The target is a protein from Chamaesiphon annotated as the cytotoxic translational repressor of a toxin-antitoxin stability system. The site combines two loop segments, their adjoining strands and a helical surface rich in charged residues. The binder is a nanobody (VHH), numbered sequentially rather than by an antibody scheme.

Target sequence: MQDRIPPIKIYESTSYKKELRKLNKRYRSIERDIKPLIEQLEAGETPGDRIVGNEYPVYKVRVPNSDTRKGKSSGYRVIYYMITLEAVLLTTIYAKSDRGNISNKEVEDIIGEYELEIDDLRENLSERETETIGTDSENIDTLS

Starting binder: EVQLVESGGGLVQAGGSLRLSCVASGIDLRRYVMAWYRQPPGNERDWVATILGDNINYADSVKGRFTVSRDNAKNTLYLQMNSLEPEDTATYYCWDRFHKIWGQGTLVTVSS

Predicted structure:
């Protein structure tokens, strides 16, 4: 594909960082276990399943817990939100053994808490969009 | 400067179909979270559907009846509404989540 797509940026919510620290106390390999997911996201992949009924483009992905023998069905769940095609927010993480699921409202609340971080990204991308799309001469349609 | 212009609303009988358009300027629609919302008379805006790239998600109340699509060449977002019911009567809005831009809205009236 084209090399003109900006690099994908991975952001972490406060909830994600907090939950990751808690899990790291119990599962020392958690960051190694998550690394393949981060690499997939940086490559532009959207692993996992979208969360149905959520107004945000959010996904839930299963990550194996190498500190147990139970495999992916009992490992971690990572929730991530596609802010744009080039920006991803790691929204939260939990161990399946600690909770069965997460509500759409909780996910939406976490995203709303980071609105200011999204605003900084928006300002940077808007400046880039203006420079790239600033020649509206091709969009001036004298035939319509 | 981002601008969204909806069109295609009107009066339609129950069971009928209608296609709404949202023409965008100043952005590439594919790269940003776009959504359809609707506001029934006297009520709050309700989420209808969201699209980013090829990912599309629908509210339960419209799933199976409404379809979102995009024409990248025209930078236009569509909402195909089938099997319309009087409860679908609302002003429909196109929303750019990232830039926080609403369109002006287009009124859909579904008669019994």
């Amino acid at each position: 594909m084209q090399d003109r797509i900006p690099p994908i940026k991975i952001y972490e919510s406060t909830s994600y960082k907090k939950e990751l620290r808690k899990l790291n106390k119990r599962y020392r390999s958690i960051e190694r276990d998550i690394k393949p997911l981060i690499e997939q996201l940086e490559a532009g992949e959207t692993p996992g399943d979208r969360i149905v009924g959520n107004e945000y483009p959010v996904y839930k992905v299963r990550v194996p817990n190498s500190d147990t023998r139970k495999g992916k069905s009992s490992g971690y769940r990572v929730i991530y939100y596609m802010i744009t095609l080039e920006a991803v927010l790691l929204t939260t993480i939990y161990a399946k053994s600690d909770r069965g699921n997460i509500s759409n409202k909780e996910v939406e609340d976490i995203i709303g808490e980071y609105e200011l971080e999204i605003d900084d990204l928006r300002e940077n991308l808007s400046e880039r969009e203006t420079e790239t799309i600033g020649t509206d001469s091709e969009n001036i349609d004298t035939l319509s | 400067e981002v601008q969204l212009v909806e069109s295609g609303g009107g009066l339609v009988q129950a069971g009928g179909s209608l296609r709404l358009s949202c023409v965008a300027s100043g952005i590439d629609l594919r790269r940003y979270v776009m959504a359809w919302y609707r506001q029934p008379p006297g009520n709050e805006r309700d989420w209808v559907a969201t699209i980013l790239g090829d990912n599309i998600n629908y509210a339960d109340s419209v799933k199976g009846r409404f379809t979102v699509s995009r024409d990248n060449a025209k930078n236009t977002l569509y909402l195909q509404m089938n099997s319309l019911e009087p409860e679908d009567t609302a002003t429909y809005y196109c929303w750019d989540r990232f830039h926080k831009i609403w369109g002006q809205g287009t009124l859909v009236t579904v008669s019994s």

All structures and binding outcomes here are computational predictions, and none has been measured.

In the starting model, binder V33, L52, Y32 and F98 cover a largely nonpolar patch made of target P57 and M82 to L85. Binder Y37, W47, T50 and N57 meet the target loop around E55, while binder R97 and K100 reach acidic residues on the helical surface. Each design modifies the best one so far, called the working design.

## Design 1: F98->Y

There is reason to expect that F98->Y makes binding weaker. Binder F98, in CDR3, rests against target I83, T84 and R122. Tyrosine adds only a hydroxyl, which may be awkward to accommodate there, but the variant cannot be placed reliably, so its contacts are unknown. The starting binder remains the working design.

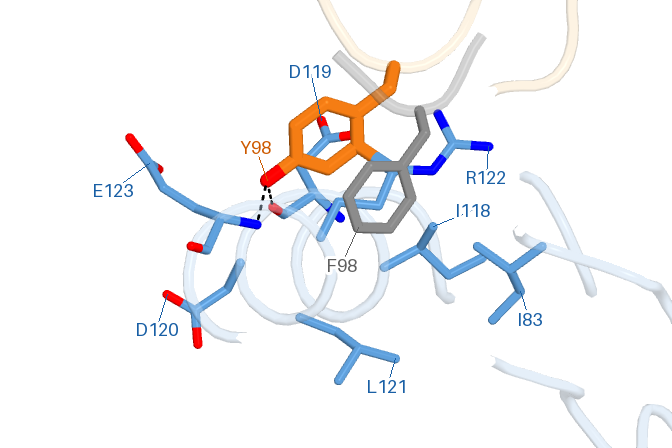
F98->Y near target I83, I118 and R122, with the old side chain in gray, the new one in orange and target residues in blue. Dashes in these pictures mark polar contacts in a single prediction; the description keeps to bonds found in a majority of the models.

## Design 2: D28->N and R31->Y

The paired CDR1 replacements D28->N and R31->Y give a predicted improvement on the working design. Binder position 31 keeps its main-chain hydrogen bond with target L85 and trades a salt bridge to E86 for packing against L85 and E86. Binder position 28 makes no lasting contact in either form. The ring's broad surface is a plausible source of the gain, but neither replacement is tested alone. Both are carried forward.

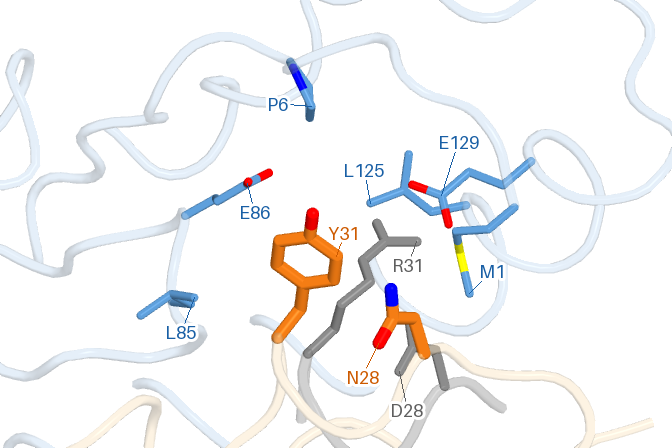
R31->Y and D28->N, with target residues including L85, E86 and E129.

## Design 3: T50->K

The T50->K variant is predicted to perform far worse than the working design. Binder T50, in CDR2, hydrogen-bonds to the backbone of target E55. The variant has no dependable bound model, but lysine is probably too long to reproduce that close contact, and it introduces a charge that is costly to bury. T50 stays.

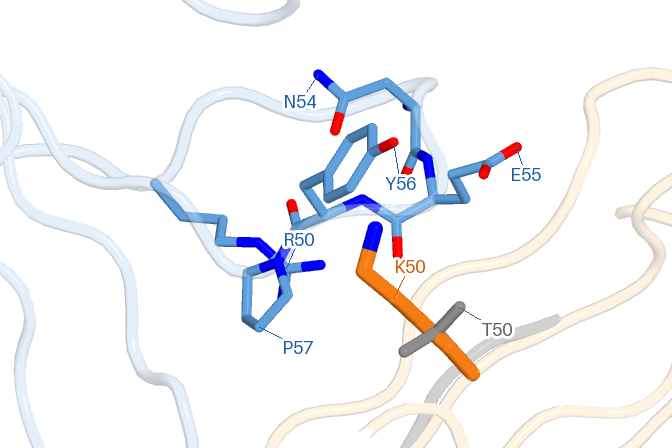
T50->K laid onto the earlier design's pose, near target E55, Y56 and P57.

## Design 4: F98->A

When F98->A is introduced, modelled binding is greatly weakened. Alanine lacks the ring that spans target I83, T84 and R122, and the variant's position on the target becomes uncertain. The ring likely serves as an anchor between strand and helix, and F98 is retained.

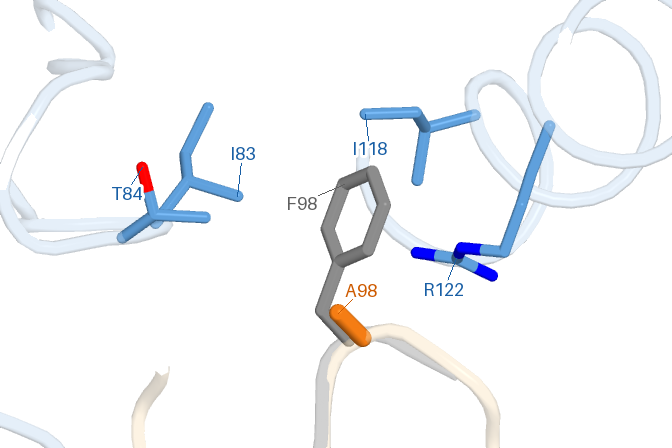
F98->A laid onto the earlier design's pose, with target I83, T84, I118 and R122.

## Design 5: G53->I

Adding G53->I to the binder is expected to make binding much weaker. This CDR2 glycine only grazes target L85, and no reliable complex emerges with isoleucine, so the contacts do not explain the loss. A branched side chain may lack room, or the loop may need backbone angles that favor glycine. Binder G53 is kept.

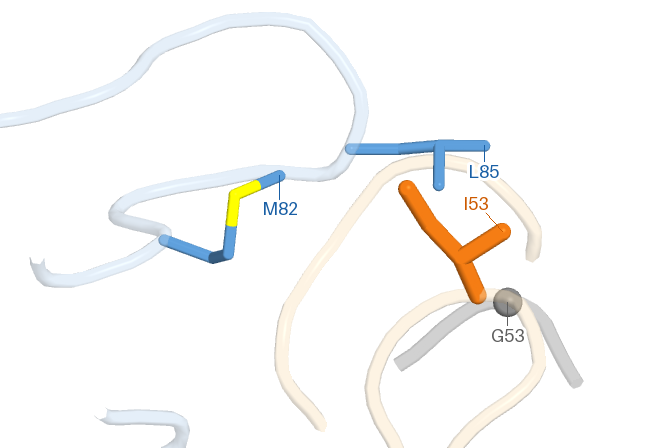
Binder G53->I laid onto the earlier design's pose, beside target M82 and L85.

## Design 6: R30->Y

There is reason to expect that R30->Y makes binding much stronger. Binder R30, in CDR1, scarcely reaches target L85, whereas tyrosine packs against it. An aromatic face suits a leucine side chain better than a flexible, charged group does, and probably shields more nonpolar surface from water. Elsewhere, binder R97 gains packing against target E115. Y30 joins the working design.

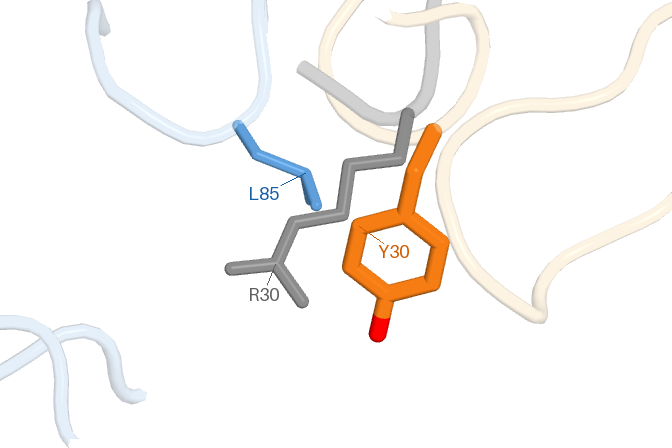
R30->Y beside target L85.

## Design 7: T50->L and R97->H

Together, T50->L and R97->H give a large predicted regression. In the working design, binder R97 in CDR3 forms salt bridges with target E55 and E115 and lies against Y56. Histidine is shorter and mostly uncharged, while leucine lacks the hydroxyl that threonine offers the target E55 backbone. The variant yields no trustworthy pose, and the loss cannot be assigned to either replacement. Neither is kept.

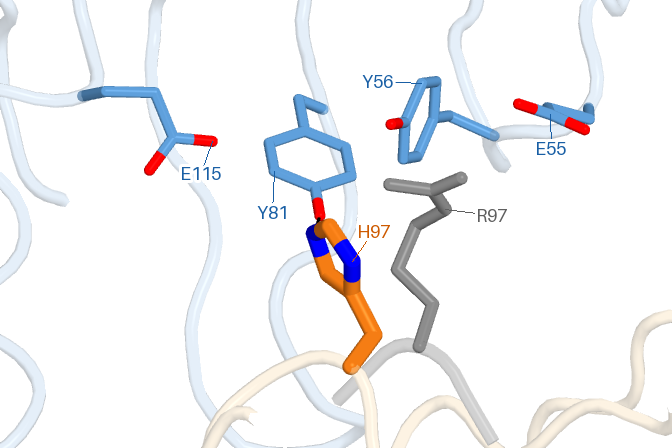
R97->H with target E55, Y56, Y81 and E115.

## Design 8: L52->M

The L52->M variant is computed to perform far worse than the working design. Binder L52, in CDR2, nestles among target P57, M82, T84 and L85. Methionine is also hydrophobic, yet the variant finds no well-defined binding position. This suggests that the patch needs leucine's compact, branched shape as well as its nonpolar character. L52 stays.

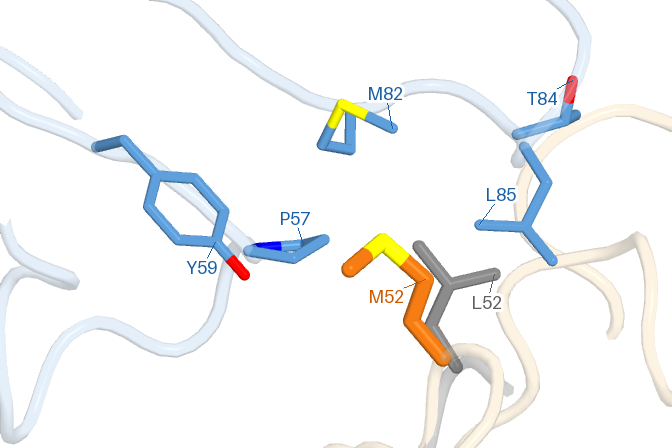
L52->M among target P57, Y59, M82, T84 and L85.

## Design 9: V33->L

When V33->L is introduced, predicted binding is weakened. This CDR1 position still touches target P57, but the binder shifts. Binder W47 loses its contact with target N54, and binder R97 loses its salt bridge to target E55 and its packing against E115. The larger side chain appears to displace the binder without finding a new partner. V33 is retained.

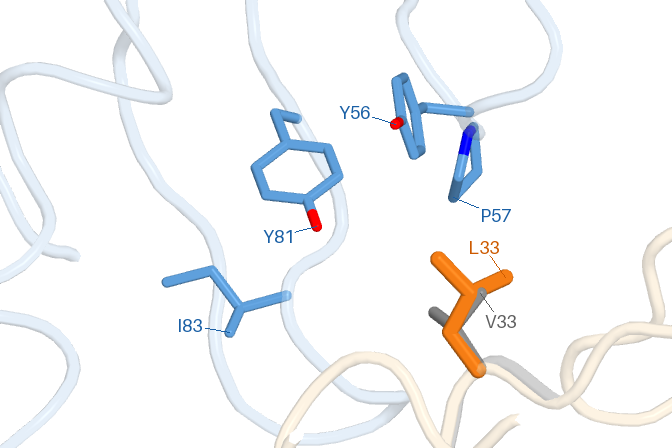
V33->L, with the old binder laid onto the new pose, near target Y56, P57, Y81 and I83.

## Design 10: F98->Y

Adding F98->Y to the working design, which now carries N28, Y30 and Y31, is expected to make binding much weaker. Like phenylalanine, the tyrosine contacts target I83 and T84 and makes a backbone hydrogen bond to R122, and it also packs against R122. However, the pose moves, and binder R97 loses its salt bridge to target E55. The hydroxyl may force a poorer overall fit, consistent with design 1. F98 stays.

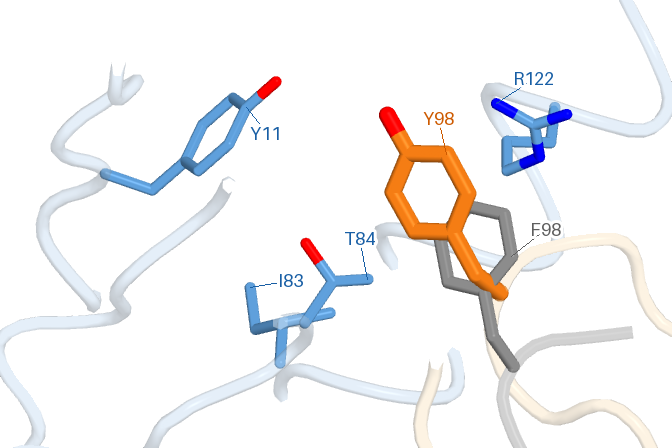
F98->Y with target Y11, I83, T84 and R122.

## Design 11: T50->I

There is reason to expect that T50->I makes binding much weaker. Isoleucine exchanges the hydrogen bond to the target E55 backbone for packing against Y56 and P57. Target E115 also loses its packing with binder R97 and its salt bridge with binder K100. Lysine, leucine (in a pair) and isoleucine all add bulk and remove the hydroxyl, so a small hydrogen-bonding residue seems to matter here. T50 is kept.

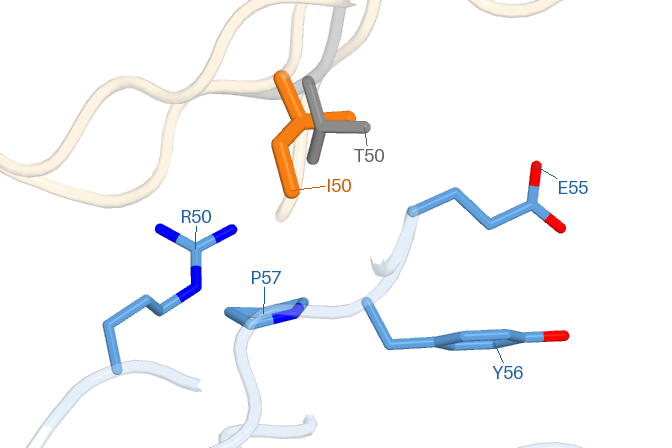
T50->I with target R50, E55, Y56 and P57.

## Design 12: N57->D

N57->D gives a predicted improvement on the working design. Binder N57, in CDR2, lies against target R50 and hydrogen-bonds to the backbone of target N54. In a shifted pose, aspartate instead contacts target V52 and bonds to the backbone of target G53. A carboxylate is a good acceptor for a backbone amide, which may account for the gain.

Binder R97 meanwhile loses its salt bridges to target E55 and E115 and its packing against E115. These contacts therefore seem dispensable, and their loss alone is a doubtful explanation for designs 9 to 11. D57 is carried forward.

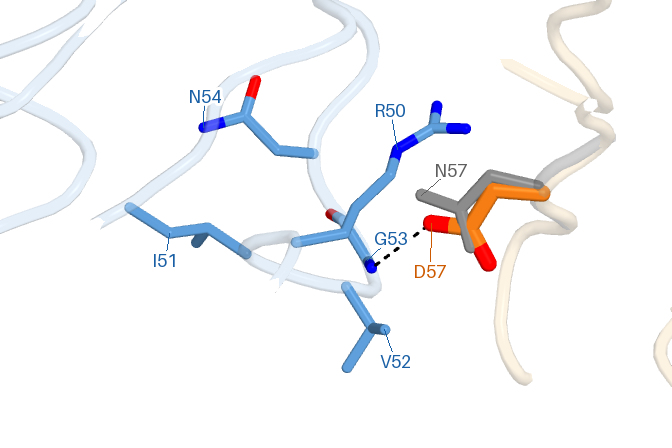
N57->D, with the old binder laid onto the new pose, along target R50 to N54.

## Design 13: Y32->K and Y58->V

The variant with Y32->K and Y58->V is predicted to perform far worse than the working design. Binder Y32, in CDR1, packs against target T84 and E129 and hydrogen-bonds to E129. Lysine only brushes T84 and makes no salt bridge to E129, despite the complementary charge. In CDR2, valine loses the marginal contact of binder Y58 with target G53. The two effects are not separated, and both replacements are dropped.

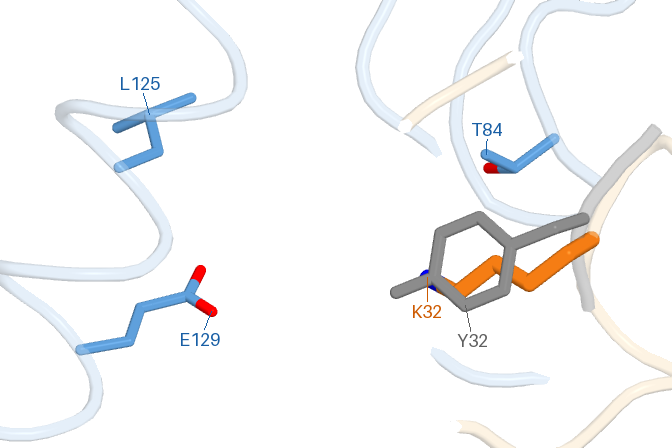
Y32->K with target T84, L125 and E129.

## Design 14: Y32->N

When Y32->N is introduced, modelled binding is weakened. Asparagine loses target E129 and hardly reaches T84, and the return of the salt bridge between binder R97 and target E55 does not compensate. Tyrosine probably suits this position because its ring supplies packing while holding a hydroxyl within reach of the helix. Y32 stays.

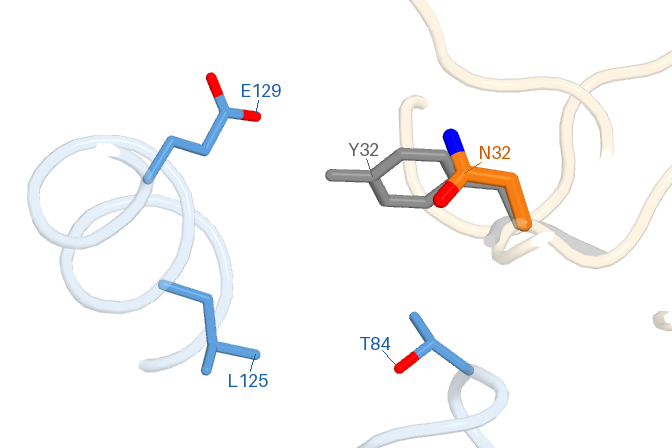
Y32->N with target T84, L125 and E129.

## Design 15: L52->M and F98->R

Adding L52->M and F98->R is expected to make binding much weaker. Binder F98 now contacts target I83, T84, R122 and L125, so arginine would bring a positive charge to a partly nonpolar surface beside another arginine. No reliable bound structure is available to check this. Because L52->M alone gives a large predicted loss, the contribution of F98->R is unknown. Neither is kept.

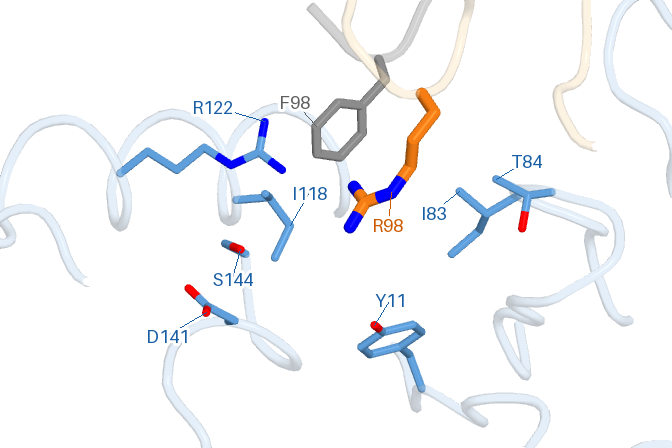
F98->R with target residues including I83, T84, I118 and R122.

## The final design and the target's preferences

The best design is design 12, which carries D28->N, R30->Y, R31->Y and N57->D. It has a confidently modelled interface and is predicted to bind far better than the starting binder.

Final binder: EVQLVESGGGLVQAGGSLRLSCVASGINLYYYVMAWYRQPPGNERDWVATILGDNIDYADSVKGRFTVSRDNAKNTLYLQMNSLEPEDTATYYCWDRFHKIWGQGTLVTVSS

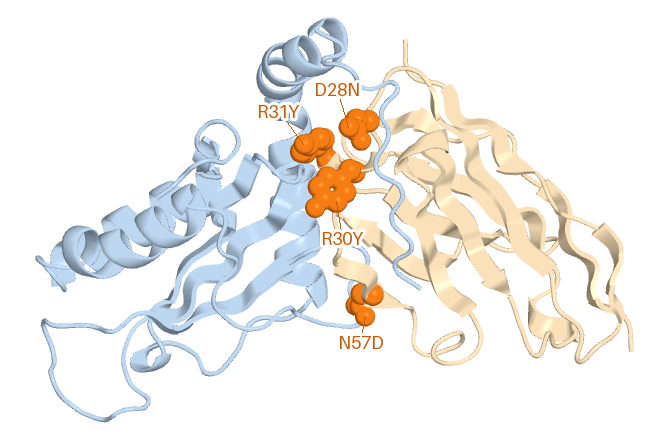
The whole final complex, with the target in pale blue, the binder in pale orange and the side chains that differ from the start as orange spheres.

The predictions favor aromatic residues in CDR1. Binder Y30 against target L85 gives the largest gain, Y31 lies over target L85 and E86 (though it is tested only with N28), and Y32 links target T84 to E129. The nonpolar center favors closely fitting shapes: binder V33 on target P57, binder L52 among target P57, M82, T84 and L85, and binder F98 between target I83 and the helix. The target loop from V52 to E55 favors short polar side chains that bond to its backbone, namely binder T50 and D57. Binder Y37, W47, N55 and K100 also make contacts but are never varied, and the salt bridges of binder R97 appear optional.

The predictions disfavor extra bulk at binder positions 33, 50 and 53, and removal of the rings at 32 and 98. Even the conservative replacements L52->M and F98->Y are best avoided, since the center of this site appears to tolerate little change in shape.